Mutating a nanobody against a minor capsid protein

The target is the minor capsid protein of Thomasclavelia ramosa, or possibly one domain of it.

Target sequence: MDIEIINILTALIKAQYQGNLVFGTNIPDNSLALLWRSNPQEIYMCKDSYNHMNVRLNGKNKDQEEICSTLNQLHYFLSKLKSDQIELGEHTQIIDIQTSSSPELIGVEENGQWIYGSSLLIKYYIK

Starting nanobody, numbered sequentially along the chain: EVQLVESGGGVVQPGGSLRLSCVASRIKGDINIRAWYRQTPGNQRDWLATIISHDTKIYADSVKGRFTVSRDNAKNTVYLQMNSLRPEDTALYYCRDDDYNYWGQGTLVTVSS

The two are predicted to dock like this:
């Protein structure tokens, strides 16, 4: 379930990051944003399914070093999570969390906000 | 006003177990998602575990398989069951609310022979 996985990521980010976290493509100044998209699934004989989710973590800050450091720390913390660190309900199991795109500079806005982004691929199984 | 109170700390032998409790009180509003942290002198607080729901929990690699977080909503209490304790688990243990605005005073756990 997409929302369960997003809730986990949100809680983990908030455990490490004290600023504003939003969802979607419109990032407020000095904030982080999450967005996600589920990929096509593989369905097995007993209706279990194997699923992928692409997650994008973007952020802005007037301080380039701060947003660069924040994005690196959060991205690599999330990408290094092992499946046995995460307990979900009896129907969902996270298989793997991988880097799709390492943290990188996207640009600088006219108002001096530096923009960084990274992406993760989350593989999970639904019984 | 939110007040978090940790309890259940003490002195235990290596390999022993302790169960910590975190009780939260609030006049108004929700208290959701709680996390446990620990701190040794001169260091930042290390995240240990987060509980989102009865079925959804996340653990730091250093404590997975040894620590279990759980919740009793009727008592507005979150627990940290610590098994197979090691000397390096000696620390002041804190819980934290879901907005990450409040800390308790901490409960001391000492693991020594």
């Amino acid at each position: 379930m997409d929302i369960e996985i997003i809730n986990i990521l949100t809680a983990l980010i908030k455990a490490q990051y004290q600023g504003n976290l939003v969802f979607g493509t419109n990032i407020p100044d000095n904030s982080l944003a999450l967005l996600w998209r589920s990929n096509p699934q593989e369905i097995y004989m007993c209706k279990d399914s194997y699923n992928h989710m692409n997650v994008r973590l973007n952020g802005k800050n007037k301080d380039q070093e701060e947003i660069c450091s924040t994005l690196n720390q959060l991205h690599y913390f999330l990408s290094k999570l092992k499946s046995d660190q995460i307990e979900l309900g009896e129907h969902t199991q996270i298989i793997d969390i991988q880097t799709s795109s390492s943290p990188e500079l996207i640009g600088v806005e006219e108002n001096g906000q530096w923009i960084y982004g990274s992406s993760l691929l989350i593989k999970y199984y639904i019984k | 006003e939110v007040q978090l109170v940790e309890s259940g700390g003490g002195v235990v032998q290596p390999g022993g177990s302790l169960r910590l409790s975190c009780v939260a009180s609030r006049i108004k509003g929700d208290i959701n998602i709680r996390a446990w942290y620990r701190q040794t002198p001169g260091n930042q607080r290390d995240w240990l575990a987060t509980i989102i729901s009865h079925d959804t929990k996340i653990y730091a690699d250093s404590v997975k398989g040894r620590f279990t977080v759980s919740r009793d909503n009727a008592k507005n209490t979150v627990y940290l069951q610590m098994n197979s304790l090691r000397p390096e688990d000696t620390a002041l243990y804190y819980c934290r609310d879901d907005d990450y605005n409040y800390w308790g005073q901490g409960t001391l756990v000492t693991v020594s022979s």

All structures and binding effects described here are predicted by computation, and none is measured.

1. Mutating the binder's Lys57 to Arg and Tyr59 to Val, both in CDR2, lowers predicted affinity. Both positions keep their backbone hydrogen bonds to a target loop and its adjoining helix, at Glu87 and Gln85. Arg57 gains a salt bridge to Glu87, while Val59 leaves Glu87 for Gln85. The lost aromatic contact may outweigh the new charge pair. The starting design remains the parent sequence.

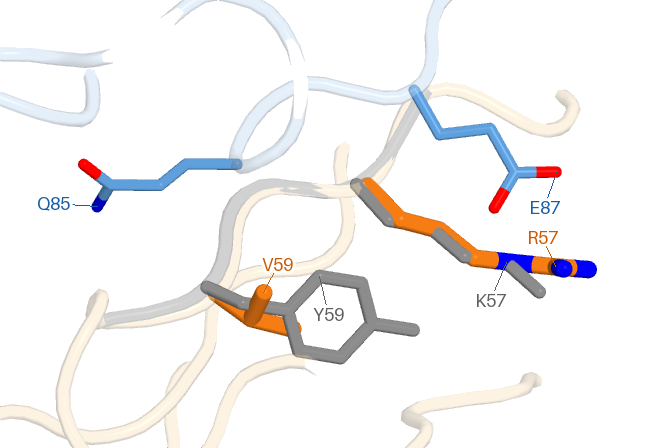
Lys57 to Arg and Tyr59 to Val near target Gln85 and Glu87, with old side chains gray, new ones orange and target residues blue. Here and below, any dashes link polar atoms that lie close in one sampled model; a bond that most other predictions lack is treated as absent in the text.

2. With Ile52 to Pro and Ile58 to Phe in CDR2, the design ranks far worse. In the parent sequence both isoleucines touch the target's helical Ile8, with Ile52 also reaching Ala11 and Ile58 reaching Leu12 and Ile86. The variant cannot be placed reliably, perhaps because proline distorts CDR2 or phenylalanine crowds this hydrophobic patch.

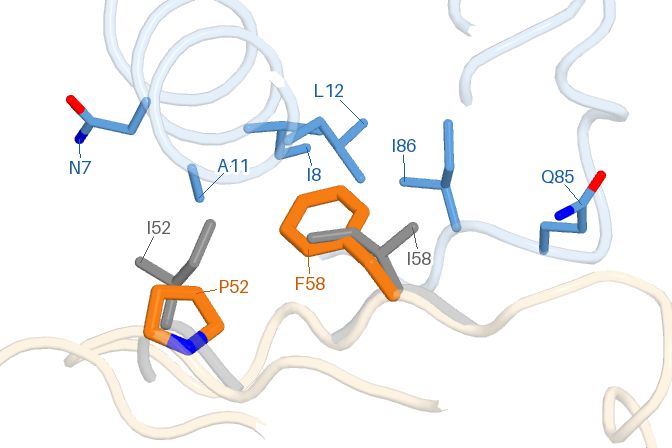
Ile52 to Pro and Ile58 to Phe, overlaid on the parent pose near target Ile8, Ala11, Leu12 and Ile86.

3. Ile52 to Thr and Ile58 to Arg have a strongly negative predicted effect. No dependable binding geometry emerges. Both mutations bring polar groups to the same nonpolar patch, and burying arginine's charge beside target Leu12 and Ile86 would probably be costly.

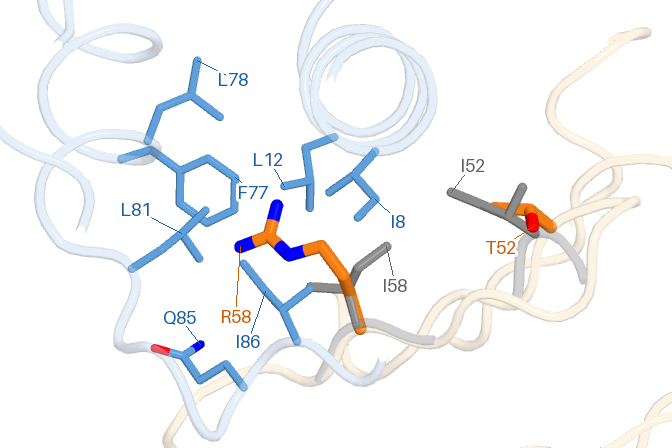
Ile52 to Thr and Ile58 to Arg, overlaid on the parent pose near target Ile8, Leu12 and Ile86.

4. Predicted affinity is much lower for Ile33 to Arg in CDR1 with Lys57 to Val in CDR2. Ile33 has no stable target contact in the parent sequence, whereas Lys57 lies along target Glu87. Removing a positive charge beside that glutamate could hurt, but the variant's placement is too uncertain to establish a cause.

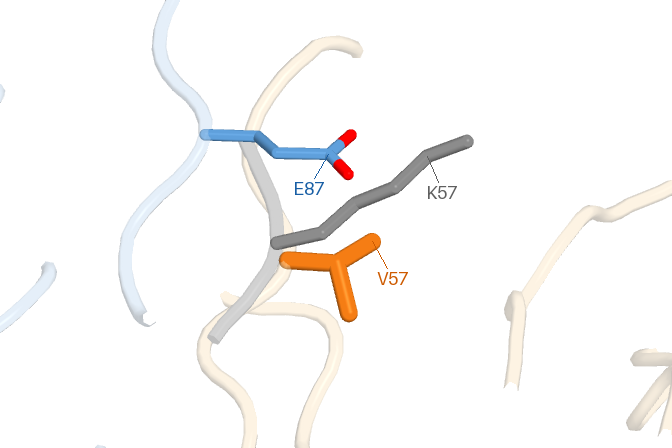
Lys57 to Val, overlaid on the parent pose beside target Glu87.

5. Thr56 to Ile in CDR2 and Asp98 to Leu in CDR3 give a design that ranks better. Ile56 keeps threonine's contacts with target Ile8 and Leu88 and extends to Glu4. Leu98 meets target Ala15, where aspartate had no lasting partner. Elsewhere, the binder's Ile33 reaches Ala11 and its Arg96 hydrogen-bonds to the backbone of Lys14, although its Asp55 loses a backbone bond to Gly89. Greater nonpolar coverage of the target helix plausibly explains the gain, and both mutations enter the parent sequence.

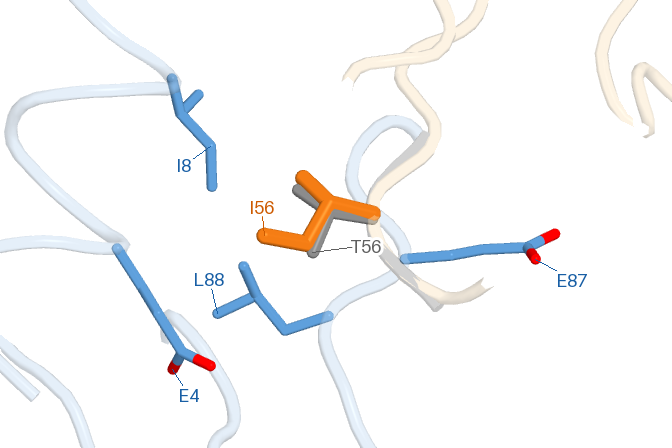
Thr56 to Ile among target Glu4, Ile8, Glu87 and Leu88.

6. Combining Lys57 to Tyr with Ile58 to Val makes the design rank far worse. Tyr57 preserves the backbone bond and side-chain contact with target Glu87 but carries no complementary charge. The shorter Val58 still touches target Leu12 and Ile86 and no longer reaches Ile8. Either the lost charge or a looser hydrophobic fit could be responsible.

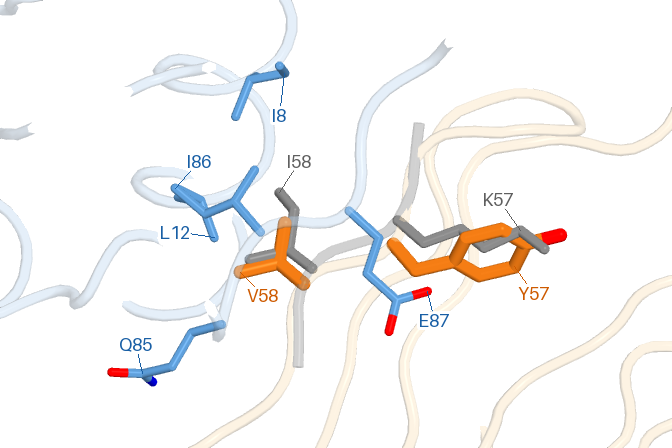
Lys57 to Tyr and Ile58 to Val near target Ile8, Leu12, Ile86 and Glu87.

7. The predicted effect of Asp55 to Asn and Ile58 to Lys, both in CDR2, is sharply negative. Asp55 rests against target Gly89 in the parent sequence, and asparagine is similar in shape. The complex is not reliably modelled, and the likelier cause is lysine's charge among target Ile8, Leu12 and Ile86.

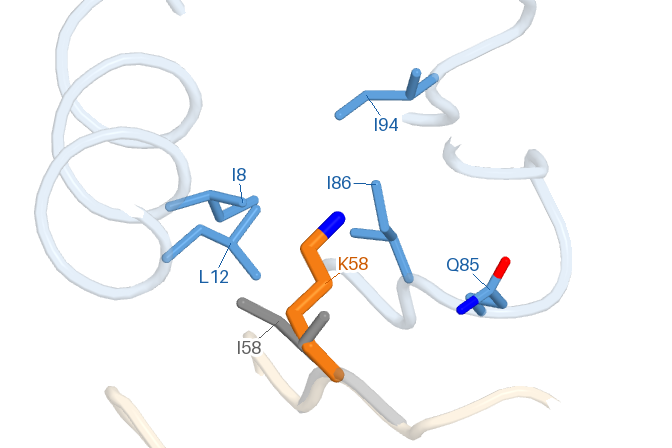
Ile58 to Lys, overlaid on the parent pose near target Ile8, Leu12 and Ile86.

8. Asp30 to Ser and Ile33 to Met, both in CDR1, raise predicted affinity. Position 30 has no stable target contact in either form, and Met33 touches target Ala11 as isoleucine does. New contacts appear elsewhere, from the binder's Lys64, Arg96 and Leu98 to target Gln85, Gln18 and Lys14 respectively. A subtle reseating of the nanobody may therefore underlie the gain. Both mutations are carried forward.

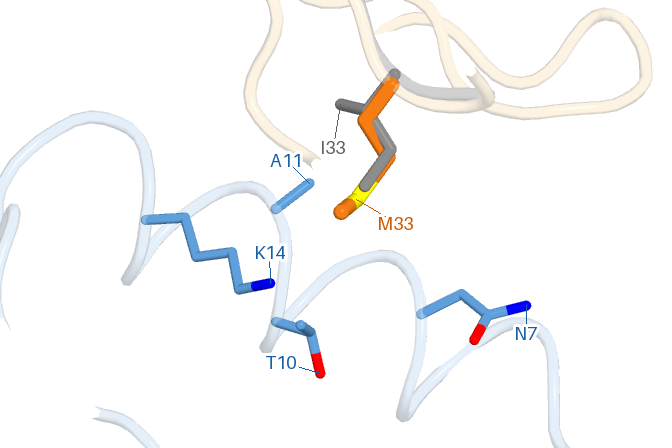
Ile33 to Met near target Asn7, Thr10, Ala11 and Lys14.

9. After Ile56 to Phe in CDR2 and Arg96 to Gln in CDR3, predicted affinity is far lower. Phe56 touches the same target residues as isoleucine. Arg96, however, hydrogen-bonds to the target backbone at Lys14 and Ala15, whereas Gln96 bonds only to Gln18. Arginine suits the exposed carbonyls at a helix end, so its removal may be the larger cost, even though the binder's Leu98 gains a backbone bond to Lys14.

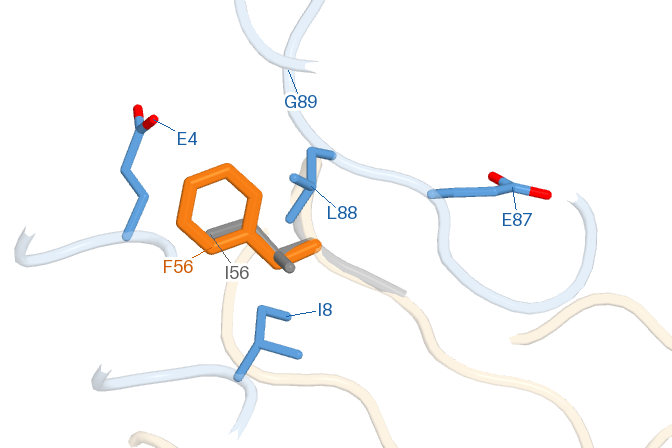
Ile56 to Phe near target Glu4, Ile8 and Leu88.

10. The variant with Ile52 to Lys and Ile58 to Val ranks far worse. Ile52 covers target Asn7, Ile8 and Ala11 in the parent sequence, and Ile58 covers Leu12 and Ile86. No trustworthy pose results. Because Val58 still permits one in step 6, suspicion falls on lysine's charge against a largely nonpolar helix face.

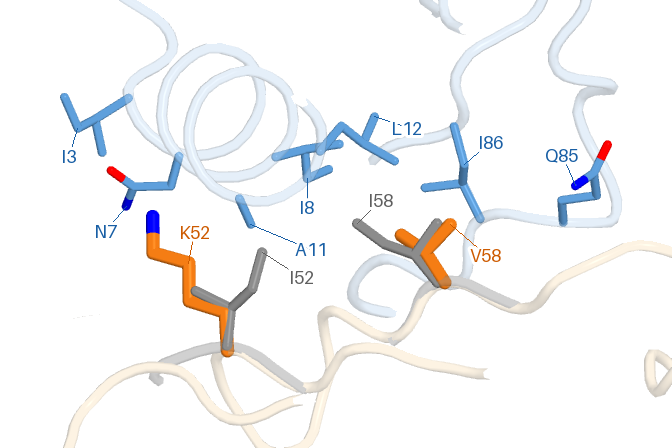
Ile52 to Lys and Ile58 to Val, overlaid on the parent pose near target Asn7, Ile8, Ala11 and Leu12.

11. His54 to Gly in CDR2 and Leu98 to Phe in CDR3 produce a large negative predicted effect. Position 54 makes no consistent target contact before or after. Phe98 keeps target Lys14 but loses Ala15, and the binder's Arg96 loses its bond to Ala15 as well. The ring may fit poorly here, or glycine may loosen CDR2.

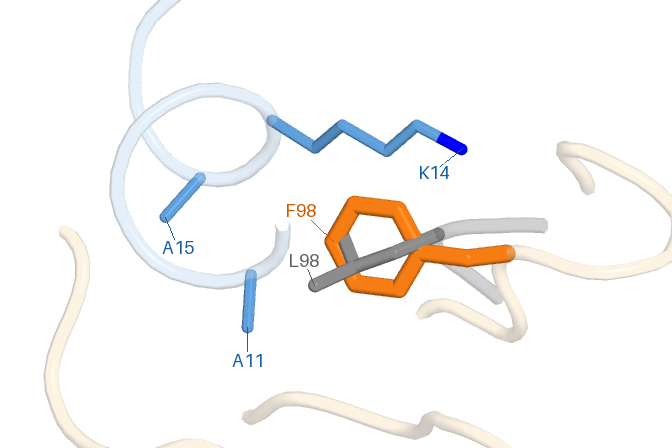
Leu98 to Phe near target Ala11, Lys14 and Ala15.

12. Predicted affinity drops steeply with Tyr59 to Gly in CDR2 and Asp99 to Glu in CDR3. Gly59 retains the backbone bonds to target Gln85 but has no side chain to meet Glu87, while Glu99 only grazes target Lys14, as aspartate does. Losing the ring and making the backbone more flexible seem the likelier costs.

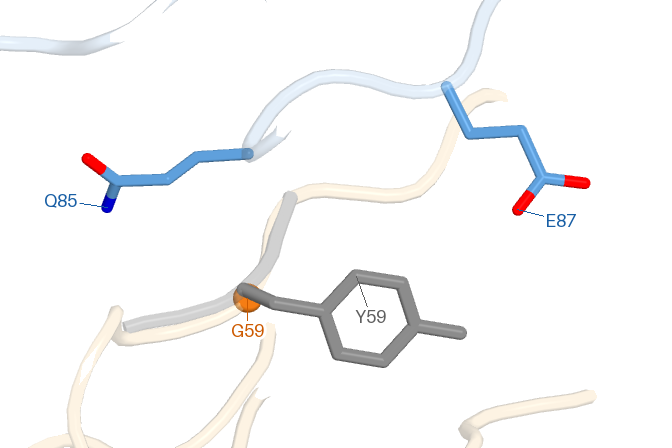
Tyr59 to Gly beside target Gln85 and Glu87.

13. Tyr59 to Glu with Leu98 to Asp ranks far worse. The variant has no well-defined position on the target. Aspartate gives up leucine's nonpolar surface near target Lys14 and Ala15, yet the starting design accommodates Asp98. Repulsion between Glu59 and target Glu87 may therefore be the greater problem.

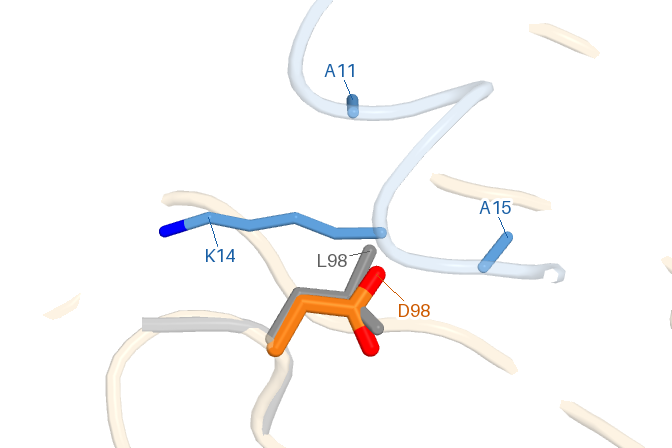
Leu98 to Asp, overlaid on the parent pose near target Ala11, Lys14 and Ala15.

14. For Met33 to Trp in CDR1 and Ile52 to Thr in CDR2, the predicted effect is strongly negative. Both parent residues touch target Ala11, and the variant's pose is uncertain. Tryptophan may be too bulky against this helix, while threonine, also present in step 3, offers it less nonpolar surface.

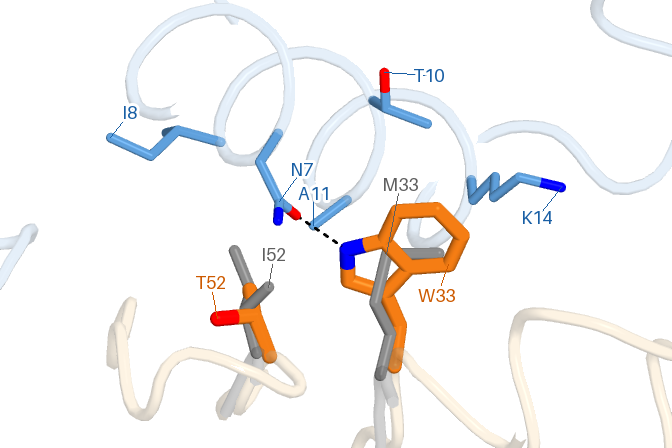
Met33 to Trp and Ile52 to Thr near target Asn7, Ile8, Ala11 and Lys14.

15. Replacing Ile56 with Asp and Leu98 with Trp greatly lowers predicted affinity. The model settles on no convincing complex. Aspartate would put a charge beside target Ile8 and Leu88, with possible repulsion from Glu4, and tryptophan could crowd target Lys14 and Ala15.

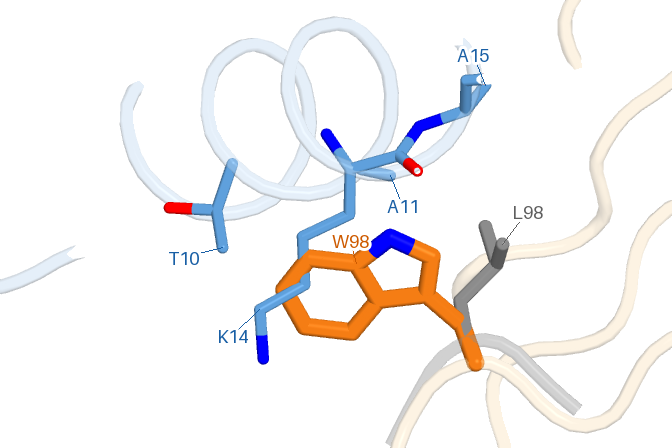
Leu98 to Trp, overlaid on the parent pose near target Ala11, Lys14 and Ala15.

16. Tyr59 to Phe and Asp99 to Asn leave predicted affinity about unchanged. Phe59 reproduces tyrosine's backbone bonds to target Gln85 and its contact with Glu87, suggesting that the hydroxyl is dispensable. Asn99, like aspartate, merely brushes target Lys14. Neither mutation is retained.

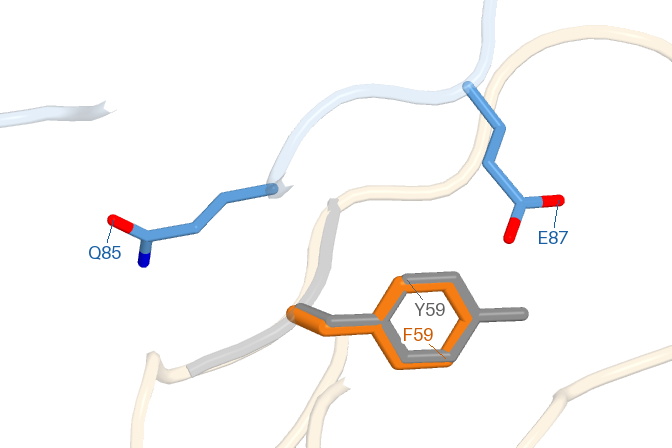
Tyr59 to Phe beside target Gln85 and Glu87.

17. A design carrying Ile58 to Trp and Tyr59 to Arg ranks far worse. Its contacts cannot be assigned with confidence. Tryptophan probably overfills the space by target Leu12 and Ile86, which could pull the neighbouring binder backbone away from Gln85. Arginine's own contribution is unresolved.

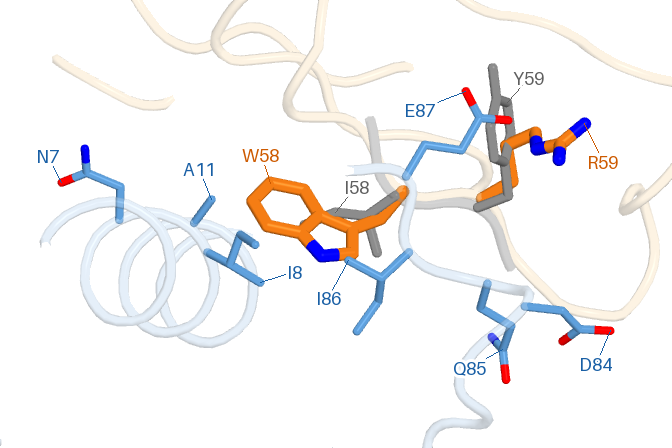
Ile58 to Trp and Tyr59 to Arg, overlaid on the parent pose near target Ile8, Gln85, Ile86 and Glu87.

18. The predicted effect of Ile52 to Val and Asp55 to Pro, both in CDR2, is roughly neutral. Val52 gives up target Asn7 and Ile8 and only skims Ala11, while position 55 stays marginal, near target Glu87. The binder's Lys64 trades contact with Gln85 for a salt bridge to Glu87, which may compensate. The parent sequence stays as it is.

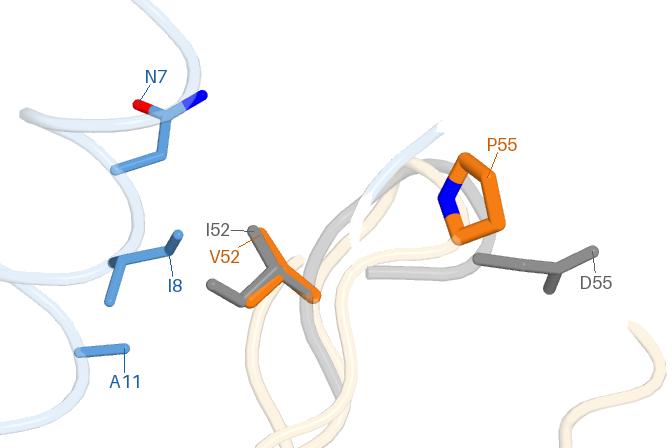
Ile52 to Val and Asp55 to Pro, with target Asn7, Ile8 and Ala11.

19. With Ile58 to Leu in CDR2 and Leu98 to Pro in CDR3, predicted affinity is higher. Leu58 keeps target Leu12 and Ile86 and adds Ile8, which isoleucine no longer reaches in the parent sequence. Pro98 keeps target Lys14, although both it and the binder's Arg96 lose Ala15. The binder's Asp99 now forms a salt bridge with Lys14, and its Asn101 hydrogen-bonds to the backbone of Gln18. Leucine may fill the hydrophobic patch more fully, and proline may hold CDR3 in a productive shape. Both mutations are kept.

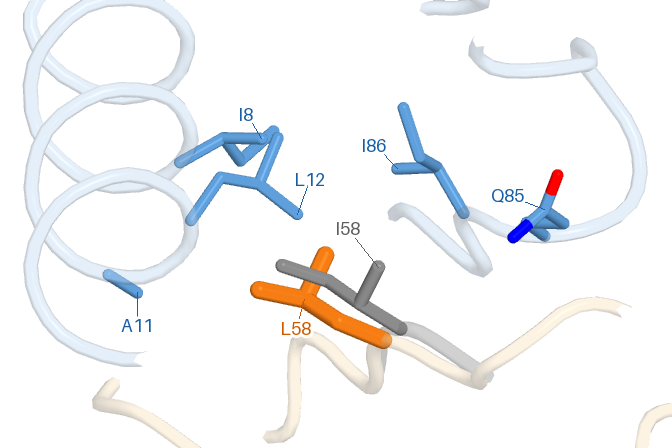
Ile58 to Leu among target Ile8, Ala11, Leu12, Gln85 and Ile86.

The design from step 19 is the best overall. It carries Asp30 to Ser, Ile33 to Met, Thr56 to Ile, Ile58 to Leu and Asp98 to Pro, ranks far better than the start, and has a confidently predicted interface.

Final sequence: EVQLVESGGGVVQPGGSLRLSCVASRIKGSINMRAWYRQTPGNQRDWLATIISHDIKLYADSVKGRFTVSRDNAKNTVYLQMNSLRPEDTALYYCRDPDYNYWGQGTLVTVSS

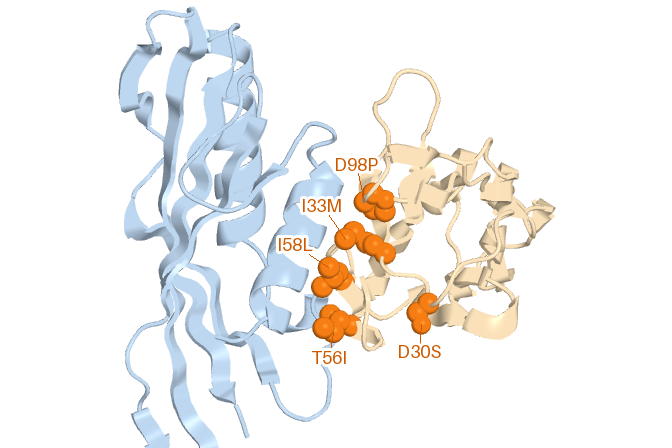
The final complex, with the target pale blue, the binder pale orange and side chains that differ from the start as orange spheres.

Since every step pairs two mutations, individual preferences remain inferences. The predictions favor medium-sized nonpolar side chains along the target's first helix: Met33 at Ala11, Ile52 and Ile56 around Ile8, and Leu58 between Ile8, Leu12 and Ile86. Binder positions 57 and 59 pair their backbones with target Glu87 and Gln85, and appear to prefer lysine and an aromatic ring respectively. In CDR3, the predictions favor Arg96 at the helix end, proline or leucine at 98, and Asp99 within reach of target Lys14. The unmutated framework also contributes, with Tyr37 and Trp47 at target Ala15, Asp61 at Lys82 and Lys64 at Asp84. The predictions disfavor charge at binder positions 52, 56 and 58, large rings at 33, 56, 58 and 98, threonine at 52, and valine at 58. They also count against losing the ring at 59 or the positive charge at 57 or 96.